# Recognition of Ribosomal Protein L29 by an Antibody Fv

Target, ribosomal protein L29 from Bacillaceae: MNKSLILLDIQTLNNELSNNRKRSIKIIKRLQQEPTNLMLKRRLKKIKLDNENISKKQHELWKLYKEK

Starting Fv, heavy (H:) and light (L:) chains, each numbered sequentially: VH: QVQLVQSGAEVKKPGSSVKVSCKASGGSISNYVVSWVRQAPGQGLEWMGWILDLVSLPNYAQKFQGRVIITADESSNTAYMELNSLKSEDTAVYYCAKFYGFDADASADDEEYNQDIWGQGTMVTVSS VL: DIVLTQTPLSLPVSLGDQASISCRSSQSLLDDDGDYRLHWYLQKPGQSPKLLIYKASNRASGVPDRFSGSGSGTDFTLKISRVEAEDLGVYFCSQFSLEEPSTFGAGTKLELK

The two are predicted to dock like this:
Amino acid sequence: MNKSLILLDIQTLNNELSNNRKRSIKIIKRLQQEPTNLMLKRRLKKIKLDNENISKKQHELWKLYKEK
Amino acid sequence: QVQLVQSGAEVKKPGSSVKVSCKASGGSISNYVVSWVRQAPGQGLEWMGWILDLVSLPNYAQKFQGRVIITADESSNTAYMELNSLKSEDTAVYYCAKFYGFDADASADDEEYNQDIWGQGTMVTVSS
Amino acid sequence: DIVLTQTPLSLPVSLGDQASISCRSSQSLLDDDGDYRLHWYLQKPGQSPKLLIYKASNRASGVPDRFSGSGSGTDFTLKISRVEAEDLGVYFCSQFSLEEPSTFGAGTKLELK
């Protein structure tokens, strides 16, 4: 896989993390007002799983990039 | 009271990696956004990134993207910063911190959680 | 990135002097709650930075009332009414964000003439 394609994939994953950041901040602000809201806690857990998968993919892509 | 205690000083060769730990006490690491800041000798403060462990969400400064990995482990109540492909210009004191306003689940009116807390710093020296 | 420009970079004083340090931001630091996300730190040699002023004008716990912060929008000032020996060190303004990179000013060294 050439380096330009690897960087494009990393950039796509960065955009997904940025979107998840925005969603997380909004949910956290609502949880400050609704600290026992199970729906909001469940949504954060889904975002957590998604972020873990994105981070694994990024780690592998950066390893490939460094192999040159 | 929340405290952040960092791992000890390290001496590394160029091209190697370092992993600095930051253990929280008096509160759960998942309740904070943990930031990493470094300071080269005689220089200012440089933000490297943060982790919001509640959602496993890292955020990296563009300068460090691809070289830094910031993680947290709730079971050990510890955050980590790993910096790869070390160069001599990476010689610095590395701090973990919870900045003011970086509580993940504190209520707006709970001033006990809205503190500014810094680790003691970890000197990383990169030399051949 | 939000650039914080501090002036002066070095501020020689005598004990008992008033001191004034400026921090200018490349963009407004007003947040959605109507607060300015500009903070002031003092770092003494060999120590971690210590928070002095948060949200432009609020003194952190244990900070003497000779420290005051003011400003709005993009222009902020830290004042020390009567400098004491324990006040010597490097002062940083900072802005922290969950949405954009956090940044620091370059620092102002408060030192004896």
């Amino acid at each position: 896989m050439n380096k330009s394609l690897i960087l494009l994939d990393i950039q796509t994953l960065n955009n997904e993390l940025s979107n998840n950041r925005k969603r997380s901040i909004k949910i956290i602000k609502r949880l400050q007002q609704e600290p026992t809201n199970l729906m909001l806690k469940r949504r954060l857990k889904k975002i957590k799983l998604d972020n873990e998968n994105i981070s694994k993919k990024q780690h592998e892509l950066w390893k490939l990039y460094k192999e040159k | 009271q929340v405290q952040l205690v960092q791992s000890g000083a390290e001496v590394k060769k160029p091209g190697s990696s370092v992993k600095v730990s930051c253990k929280a006490s008096g509160g759960s690491i998942s309740n904070y956004v943990v930031s990493w800041v470094r300071q080269a000798p005689g220089q200012g403060l440089e933000w490297m990134g943060w982790i919001l462990d509640l959602v496993s969400l890292p955020n990296y400064a563009q300068k460090f993207q691809g070289r830094v990995i910031i993680t947290a482990d709730e079971s050990s109540n510890t955050a980590y910063m790993e910096l790869n492909s070390l160069k001599s210009e990476d010689t610095a004191v590395y701090y973990c911190a919870k900045f003011y306003g970086f509580d993940a689940d504190a209520s707006a009116d709970d001033e006990e959680y809205n503190q500014d807390i810094w680790g003691q710093g970890t000197m990383v020296t990169v030399s051949s | 990135d939000i650039v914080l420009t501090q002036t002066p970079l070095s501020l020689p004083v005598s004990l008992g002097d008033q001191a004034s340090i400026s921090c200018r931001s490349s963009q407004s630091l007003l947040d959605d709650d109507g607060d300015y996300r500009l903070h002031w730190y003092l770092q003494k040699p060999g120590q971690s930075p210590k928070l002095l002023i948060y949200k432009a004008s609020n003194r952190a716990s244990g900070v003497p009332d000779r420290f005051s912060g003011s400003g709005s929008g993009t222009d902020f000032t830290l004042k020390i009414s009567r400098v004491e020996a324990e006040d010597l060190g490097v002062y940083f303004c900072s802005q922290f964000s969950l949405e954009e990179p956090s940044t620091f000013g370059a620092g102002t060294k408060l030192e004896l003439k």

All structures and effects on binding described here were predicted by computation, not measured.

## Mutant 1: H:Ser56His

H:Ser56, in CDR-H2, lay against Lys48 and hydrogen-bonded to Glu52 (residues without a prefix are the target's). When histidine was introduced, predicted binding was far looser, and the starting design remained the running best. No reliable complex emerged, but the ring probably could not reproduce the short reach of serine's hydroxyl.

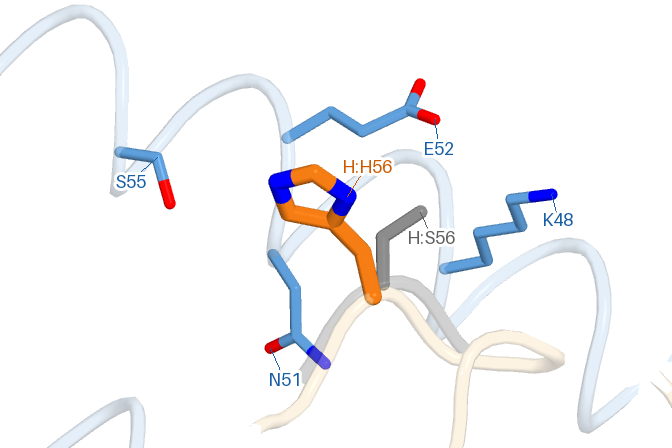
H:Ser56His beside Lys48, Asn51, Glu52 and Ser55, with the old side chain gray, the new one orange and target residues blue. These views use one predicted model apiece and draw its polar contacts as dashes; the discussion ignores those that don't recur across predictions.

## Mutant 2: H:Ser56Met + H:Asn59Tyr

The same serine was replaced together with H:Asn59, which only grazed Arg21. This variant showed poorer predicted binding and was dropped. Its placement was uncertain. Methionine has no hydroxyl to offer Glu52, though either swap could have been responsible.

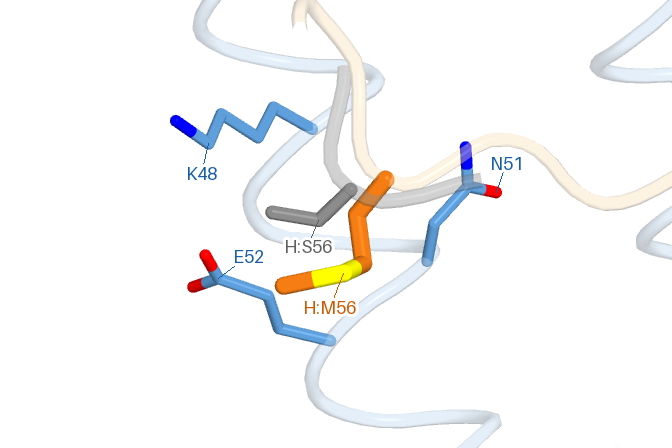
H:Ser56Met with Lys48, Asn51 and Glu52.

## Mutant 3: H:Trp50Arg + H:Ser107Tyr

H:Trp50 rested on Arg21, while H:Ser107, in CDR-H3, had no lasting contact. The computed effect on binding was strongly unfavorable, and neither swap was kept. The Fv found no well-defined position. An aromatic face suits an arginine neighbor, whereas a second positive charge may repel it, but the tyrosine's share was not separated out.

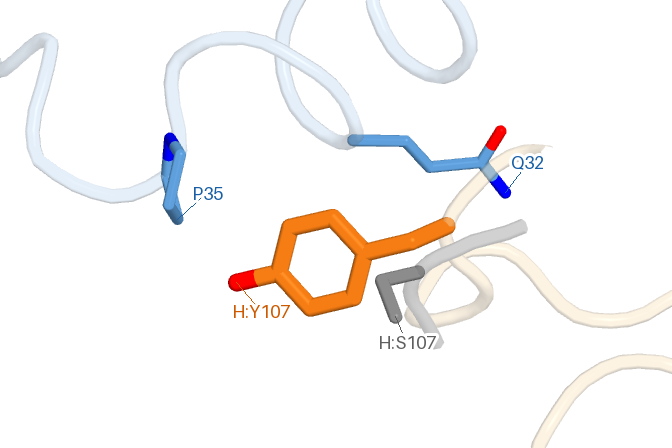
H:Ser107Tyr with Gln32 and Pro35.

## Mutant 4: H:Val55Asp

H:Val55 nestled against Leu44, Ile47 and Lys48, and its backbone hydrogen-bonded to Asn51. Put simply, aspartate was predicted to make the Fv stick much less tightly, so valine stayed. No dependable structure resulted. Stripping water from a carboxylate beside leucine and isoleucine probably cost more than the nearby lysine could repay.

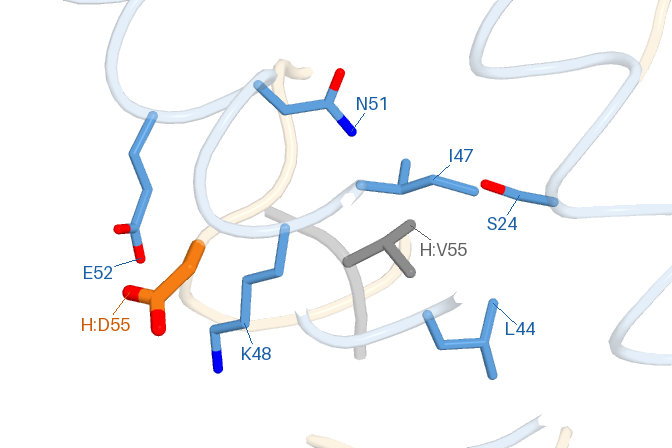
H:Val55Asp, laid onto the earlier design's pose, with Ser24, Leu44, Ile47, Lys48, Asn51 and Glu52.

## Mutant 5: H:Asp53Ser

H:Asp53, also in CDR-H2, merely brushed Lys48. Predicted affinity following the swap turned out much higher, and this mutant became the running best.

The serine made no persistent contact. H:Leu57 traded Leu17 for Asn20, H:Ala106 reached Leu31, and H:Val55 left Ile47. These small changes did not explain so large a gain, although removing the charge may have helped the loop settle.

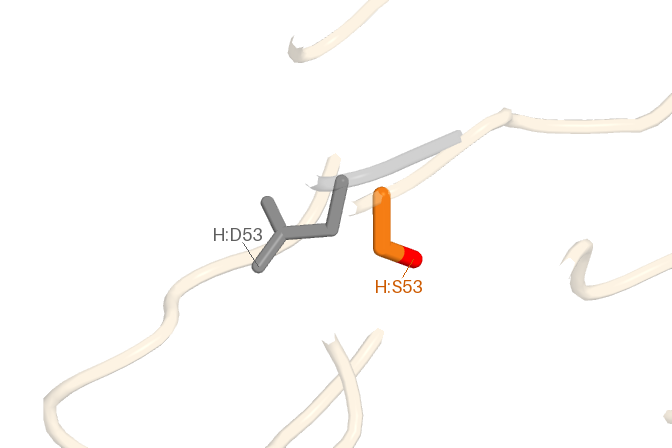
H:Asp53Ser, with no target residue close enough to be drawn.

## Mutant 6: H:Ala104Tyr + H:Ala106Gln + L:Leu98Tyr

In CDR-H3, H:Ala104 skimmed Ile28 and H:Ala106 touched Leu31. In CDR-L3, L:Leu98 leaned on Ile25 and hydrogen-bonded through its backbone to Arg21. The three swaps made modelled binding much weaker and were discarded.

H:Tyr104 packed on Ile28, H:Gln106 met Gln32 instead of Leu31, and L:Tyr98 kept Ile25 but lacked the bond to Arg21. Three larger side chains may have been too much to accommodate together.

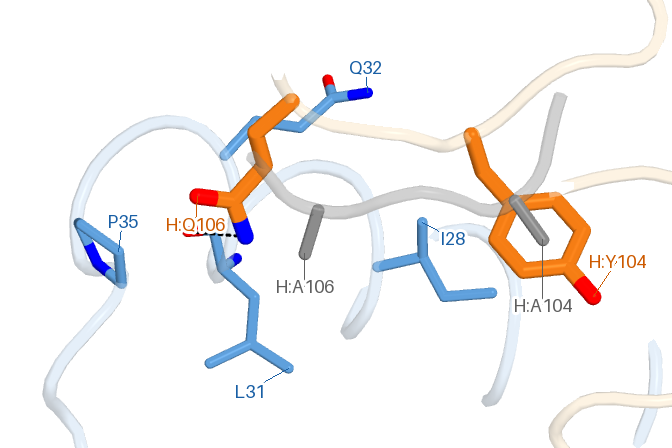
H:Ala106Gln and H:Ala104Tyr with Ile28, Leu31, Gln32 and Pro35, the old binder laid onto the new pose.

## Mutant 7: H:Leu54Asp + H:Leu57Gln + H:Ala106Trp

H:Leu54 contacted Ile28, H:Leu57 lay across Asn20, Arg21 and Asn51, and H:Ala106 touched Leu31. With all three replaced, expected binding was far looser, and mutant 5 remained the running best. No trustworthy arrangement was found. A charge facing Ile28 or tryptophan's bulk could have hurt, but no single swap could be blamed.

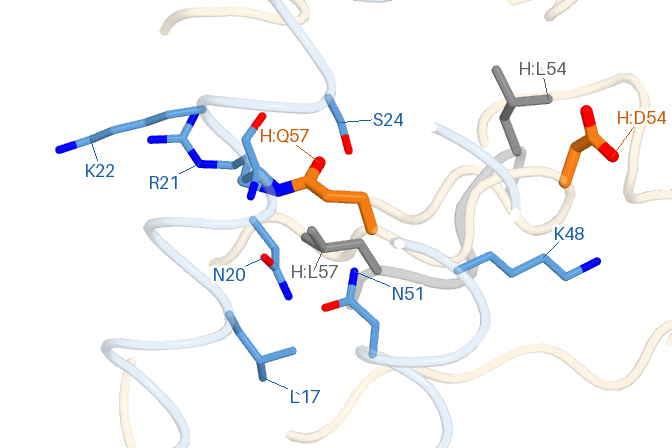
H:Leu57Gln and H:Leu54Asp with Leu17, Asn20, Arg21, Lys22, Ser24, Lys48 and Asn51.

## Mutant 8: H:Leu57Gln

Here only the leucine lying on Asn20, Arg21 and Asn51 was replaced. The variant showed essentially unchanged predicted binding and was not adopted.

Glutamine still packed on Asn20 and Arg21, and it hydrogen-bonded to Ser24, Asn51 and the backbone of Leu17 and Arg21. The Fv shifted, bringing H:Pro58 onto Leu17 and H:Asn59 onto Arg21, while H:Leu54 left Ile28, H:Val55 left Lys48 and H:Ala106 left Leu31. The new bonds apparently just offset the lost packing.

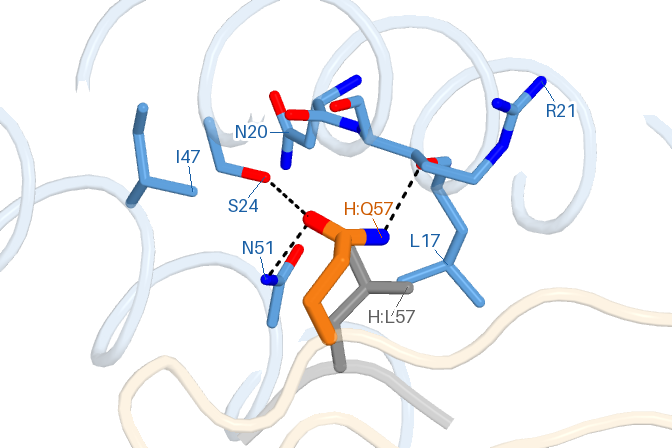
H:Leu57Gln with Leu17, Asn20, Arg21, Ser24, Ile47 and Asn51.

## Mutant 9: H:Ser56Trp

In the running best, H:Ser56 still touched Lys48 and bonded to Glu52. Tryptophan's computed effect on binding was strongly unfavorable, and serine was retained. The complex could not be modelled with confidence. Like histidine, the indole can donate a hydrogen bond, but probably not from where Glu52 could use it.

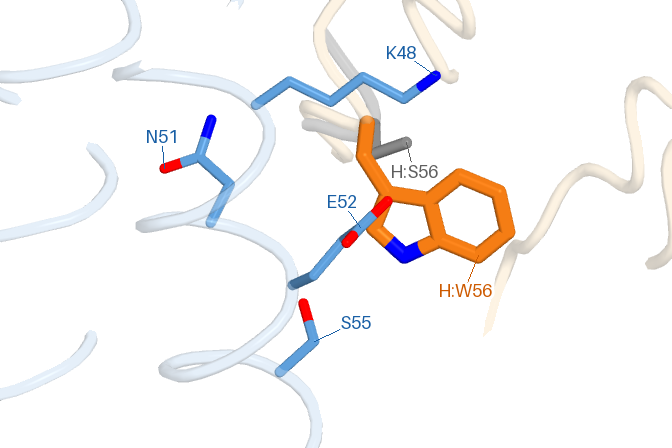
H:Ser56Trp with Lys48, Asn51, Glu52 and Ser55.

## Mutant 10: H:Ser53Pro + H:Leu57Gln + H:Ala104Phe

H:Ser53 had no stable partner, H:Leu57 covered Asn20, Arg21 and Asn51, and H:Ala104 barely reached Ile28. These swaps were predicted to make the Fv stick more tightly, and the mutant became the running best.

H:Pro53 grazed Lys48, H:Phe104 packed on Ile28, and H:Gln57 bonded to Asn51 and the backbone of Leu17 and Arg21. As the Fv moved, H:Pro58 met Leu17, H:Asn59 bonded to Arg21, and framework H:Ser17 bonded to Lys66. H:Leu54 left Ile28, H:Val55 left Lys48, and L:Leu98 lost its bond to Arg21.

Since glutamine alone had been neutral, the gain seemed to need at least one companion swap. Phenylalanine may have replaced the lost packing on Ile28, and proline may have stiffened the loop.

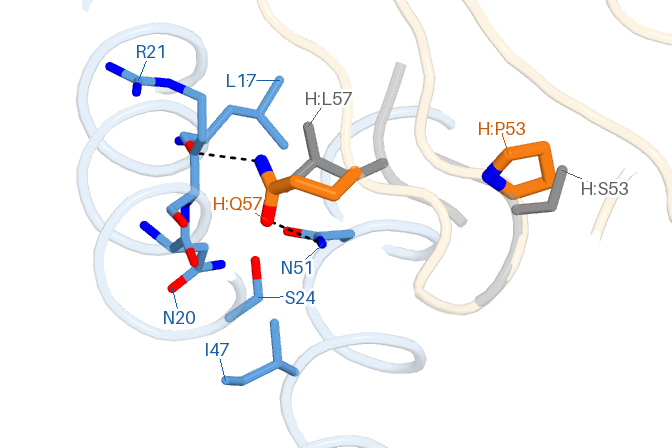
H:Leu57Gln and H:Ser53Pro with Leu17, Asn20, Arg21, Ser24, Ile47 and Asn51.

## Mutant 11: H:Pro53Asp + H:Val55Glu + H:Ser56Tyr

H:Pro53 lightly touched Lys48, H:Val55 packed on Leu44, and H:Ser56 bonded to Glu52. The backbones of the latter two also bonded to Asn51. Predicted affinity following the swaps turned out much lower, and they were rejected. No convincing complex formed. The two acids were plausible culprits, since aspartate had fared poorly at both positions.

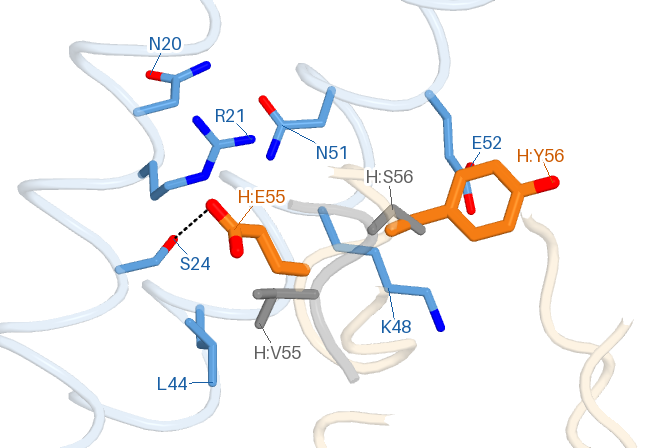
H:Val55Glu and H:Ser56Tyr with Asn20, Arg21, Ser24, Leu44, Lys48, Asn51 and Glu52.

## Mutant 12: H:Pro53Gly + H:Ser56Val

This pair replaced the proline near Lys48 and the serine bonded to Asn51 and Glu52. It made computed binding much weaker, leaving mutant 10 as the running best. The binding geometry was unresolved. Glycine may have loosened the loop, and valine, though small, had no hydroxyl for Glu52.

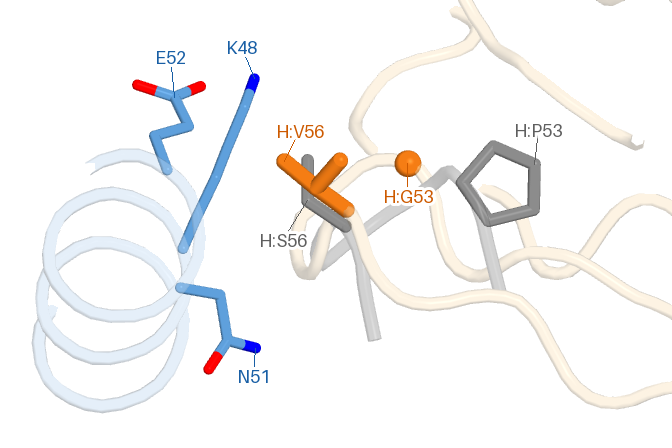
H:Ser56Val and H:Pro53Gly with Lys48, Asn51 and Glu52.

## Mutant 13: H:Ser56Tyr

The serine linking Asn51 and Glu52 was now changed alone. When tyrosine was introduced, predicted binding was looser, and the swap was set aside.

Tyrosine kept the backbone bond to Asn51 and spread over Asn51, Glu52 and Ser55, but made no hydrogen bond to Glu52. In the framework, H:Glu82 gained a salt bridge with Lys66 and H:Ser85 left Trp62. Broader contact apparently could not replace one well-placed hydroxyl.

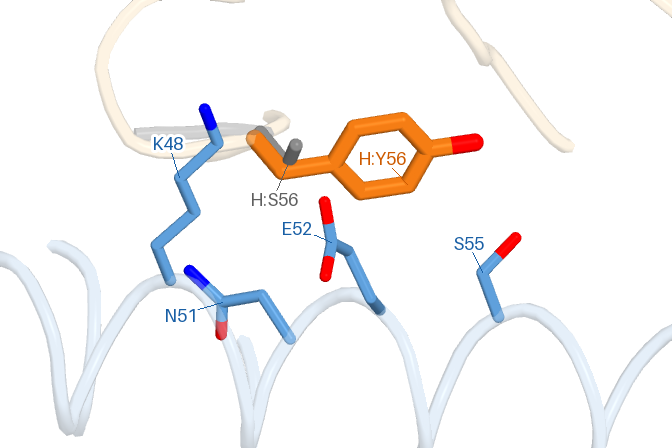
H:Ser56Tyr with Lys48, Asn51, Glu52 and Ser55.

## Mutant 14: H:Gln57Leu + H:Asn114Tyr

H:Gln57 bonded to Asn51 and the backbone of Leu17 and Arg21, while H:Asn114, in CDR-H3, had no regular target contact. The variant showed much poorer predicted binding and was not carried forward.

Leucine only packed on Leu17 and Arg21, and the tyrosine found no partner. The Fv shifted, gaining contacts from H:Pro58 to Arg21 and L:Glu99 to Ile25, but losing those from H:Pro58 to Leu17 and H:Ser17 to Lys66. Loss of glutamine's bonds seemed the likelier cause.

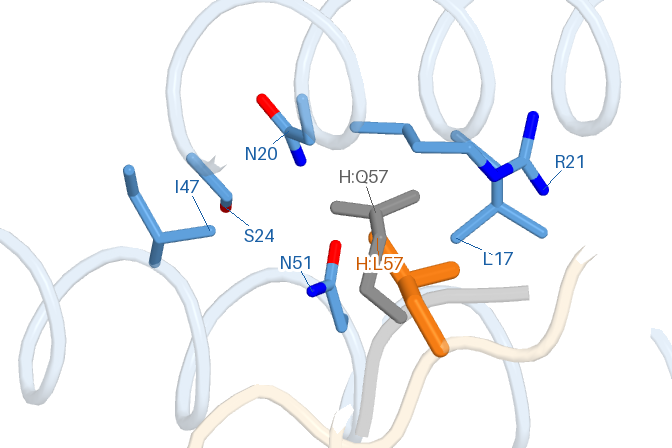
H:Gln57Leu with Leu17, Asn20, Arg21, Ser24, Ile47 and Asn51.

## Mutant 15: H:Val55Gly + H:Ser56Ile + H:Phe104Ile

H:Val55 rested on Leu44, H:Ser56 bonded to Glu52, both held Asn51 through their backbones, and H:Phe104 covered Ile28. The modelled effect on binding was strongly unfavorable, and the running best stood.

Glycine made no steady contact, H:Ile56 packed on Leu44 and Lys48, and H:Ile104 on Ile28 and Leu31. In the displaced complex, H:Pro53 reached Ile28 and H:Leu54 reached Leu44 and Lys45, while H:Gln57 left Asn20. The new nonpolar contacts apparently did not compensate for the missing bonds to Asn51 and Glu52.

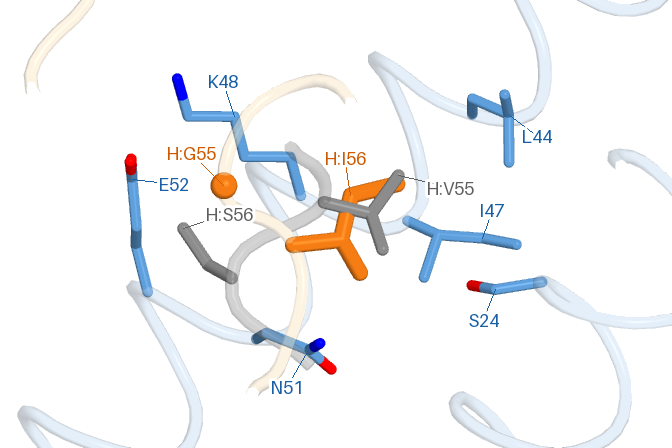
H:Ser56Ile and H:Val55Gly with Ser24, Leu44, Ile47, Lys48, Asn51 and Glu52.

## Mutant 16: H:Gln57Leu

Only the glutamine bridging Leu17, Arg21 and Asn51 was replaced here. Leucine was predicted to make the Fv stick much less tightly, so glutamine stayed.

Leucine packed on Leu17 and Arg21 without hydrogen bonds. The Fv moved, H:Val55 met Ser24, and the contacts of H:Ser17 with Lys66, H:Pro58 with Leu17 and H:Asn59 with Arg21 disappeared. The choice between these two residues had hardly mattered in mutant 8, which suggested that the design came to depend on glutamine once H:Pro53 and H:Phe104 were present.

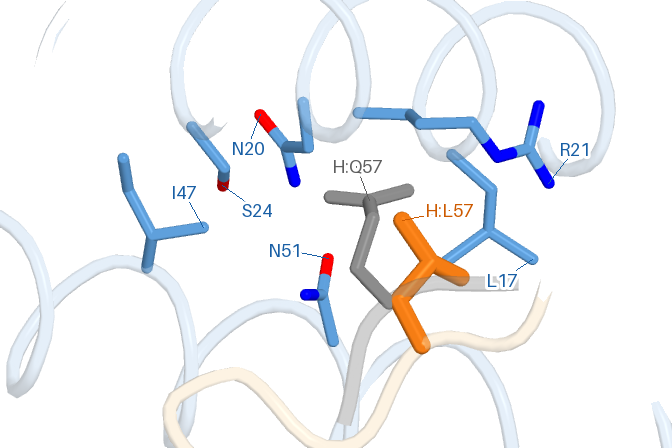
H:Gln57Leu with Leu17, Asn20, Arg21, Ser24, Ile47 and Asn51.

## Mutant 17: L:Asp33Lys + L:Leu98Asn

L:Asp33, in CDR-L1, had no lasting contact, and L:Leu98 by now only skimmed Arg21 and Ile25. Predicted affinity following these swaps turned out higher, and the mutant became the running best. The lysine engaged nothing consistently, and the asparagine just brushed Arg21. The contacts did not account for the gain, and neither swap was tested alone.

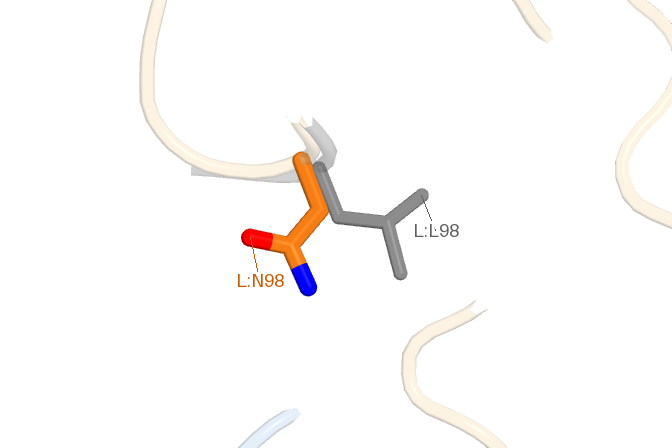
L:Leu98Asn, with no target residue close enough to be drawn.

## The final design and what the target favored

Mutant 17 was the best overall, with a confidently modelled interface and far stronger predicted binding than the start. It differed from the starting Fv by H:Asp53Pro + H:Leu57Gln + H:Ala104Phe + L:Asp33Lys + L:Leu98Asn.

Final sequence: VH: QVQLVQSGAEVKKPGSSVKVSCKASGGSISNYVVSWVRQAPGQGLEWMGWILPLVSQPNYAQKFQGRVIITADESSNTAYMELNSLKSEDTAVYYCAKFYGFDFDASADDEEYNQDIWGQGTMVTVSS VL: DIVLTQTPLSLPVSLGDQASISCRSSQSLLDDKGDYRLHWYLQKPGQSPKLLIYKASNRASGVPDRFSGSGSGTDFTLKISRVEAEDLGVYFCSQFSNEEPSTFGAGTKLELK

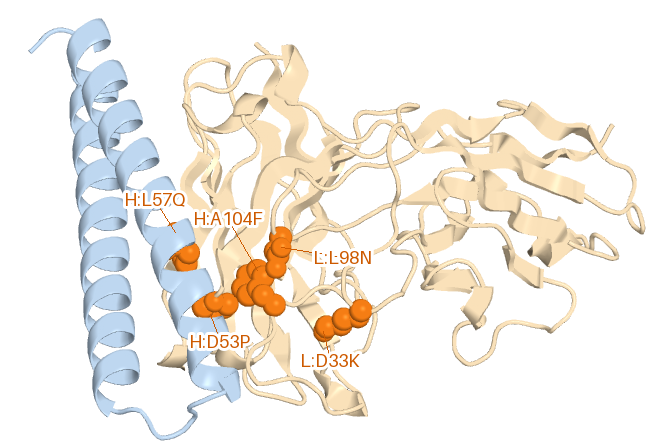
The whole final complex, with the target pale blue, the binder pale orange and side chains that differ from the start as orange spheres.

The predictions favored an interface centered on CDR-H2, with a distinct chemistry at each position. H:55 suited a compact nonpolar side chain against Leu44, with its backbone bonded to Asn51. H:56 suited serine, whose hydroxyl served Glu52. With proline at H:53 and phenylalanine at H:104, H:57 needed glutamine, whose amide linked Ser24 and Asn51 to the backbone of Leu17 and Arg21.

Around this core, H:Trp50 and H:Asn59 held Arg21, H:Pro58 covered Leu17, and H:Phe104 ended up on Ile25 with a backbone bond to Gln32. The heavy framework extended the surface, notably H:Tyr60 and H:Gln65 at Asn14, H:Ile69 at Gln58 and Trp62, H:Glu74 at Lys48 and H:Ser17 at Lys66, although these positions were never varied.

The predictions disfavored acids at H:53 and H:55, every tested replacement of H:Ser56, and leucine at H:57 in the later design. On evidence from combined swaps only, they also argued against charges at H:50 and H:54 and glycine at H:53 or H:55. Above all, they favored preserving the hydrogen bonds to Asn51 and Glu52 over adding nonpolar bulk.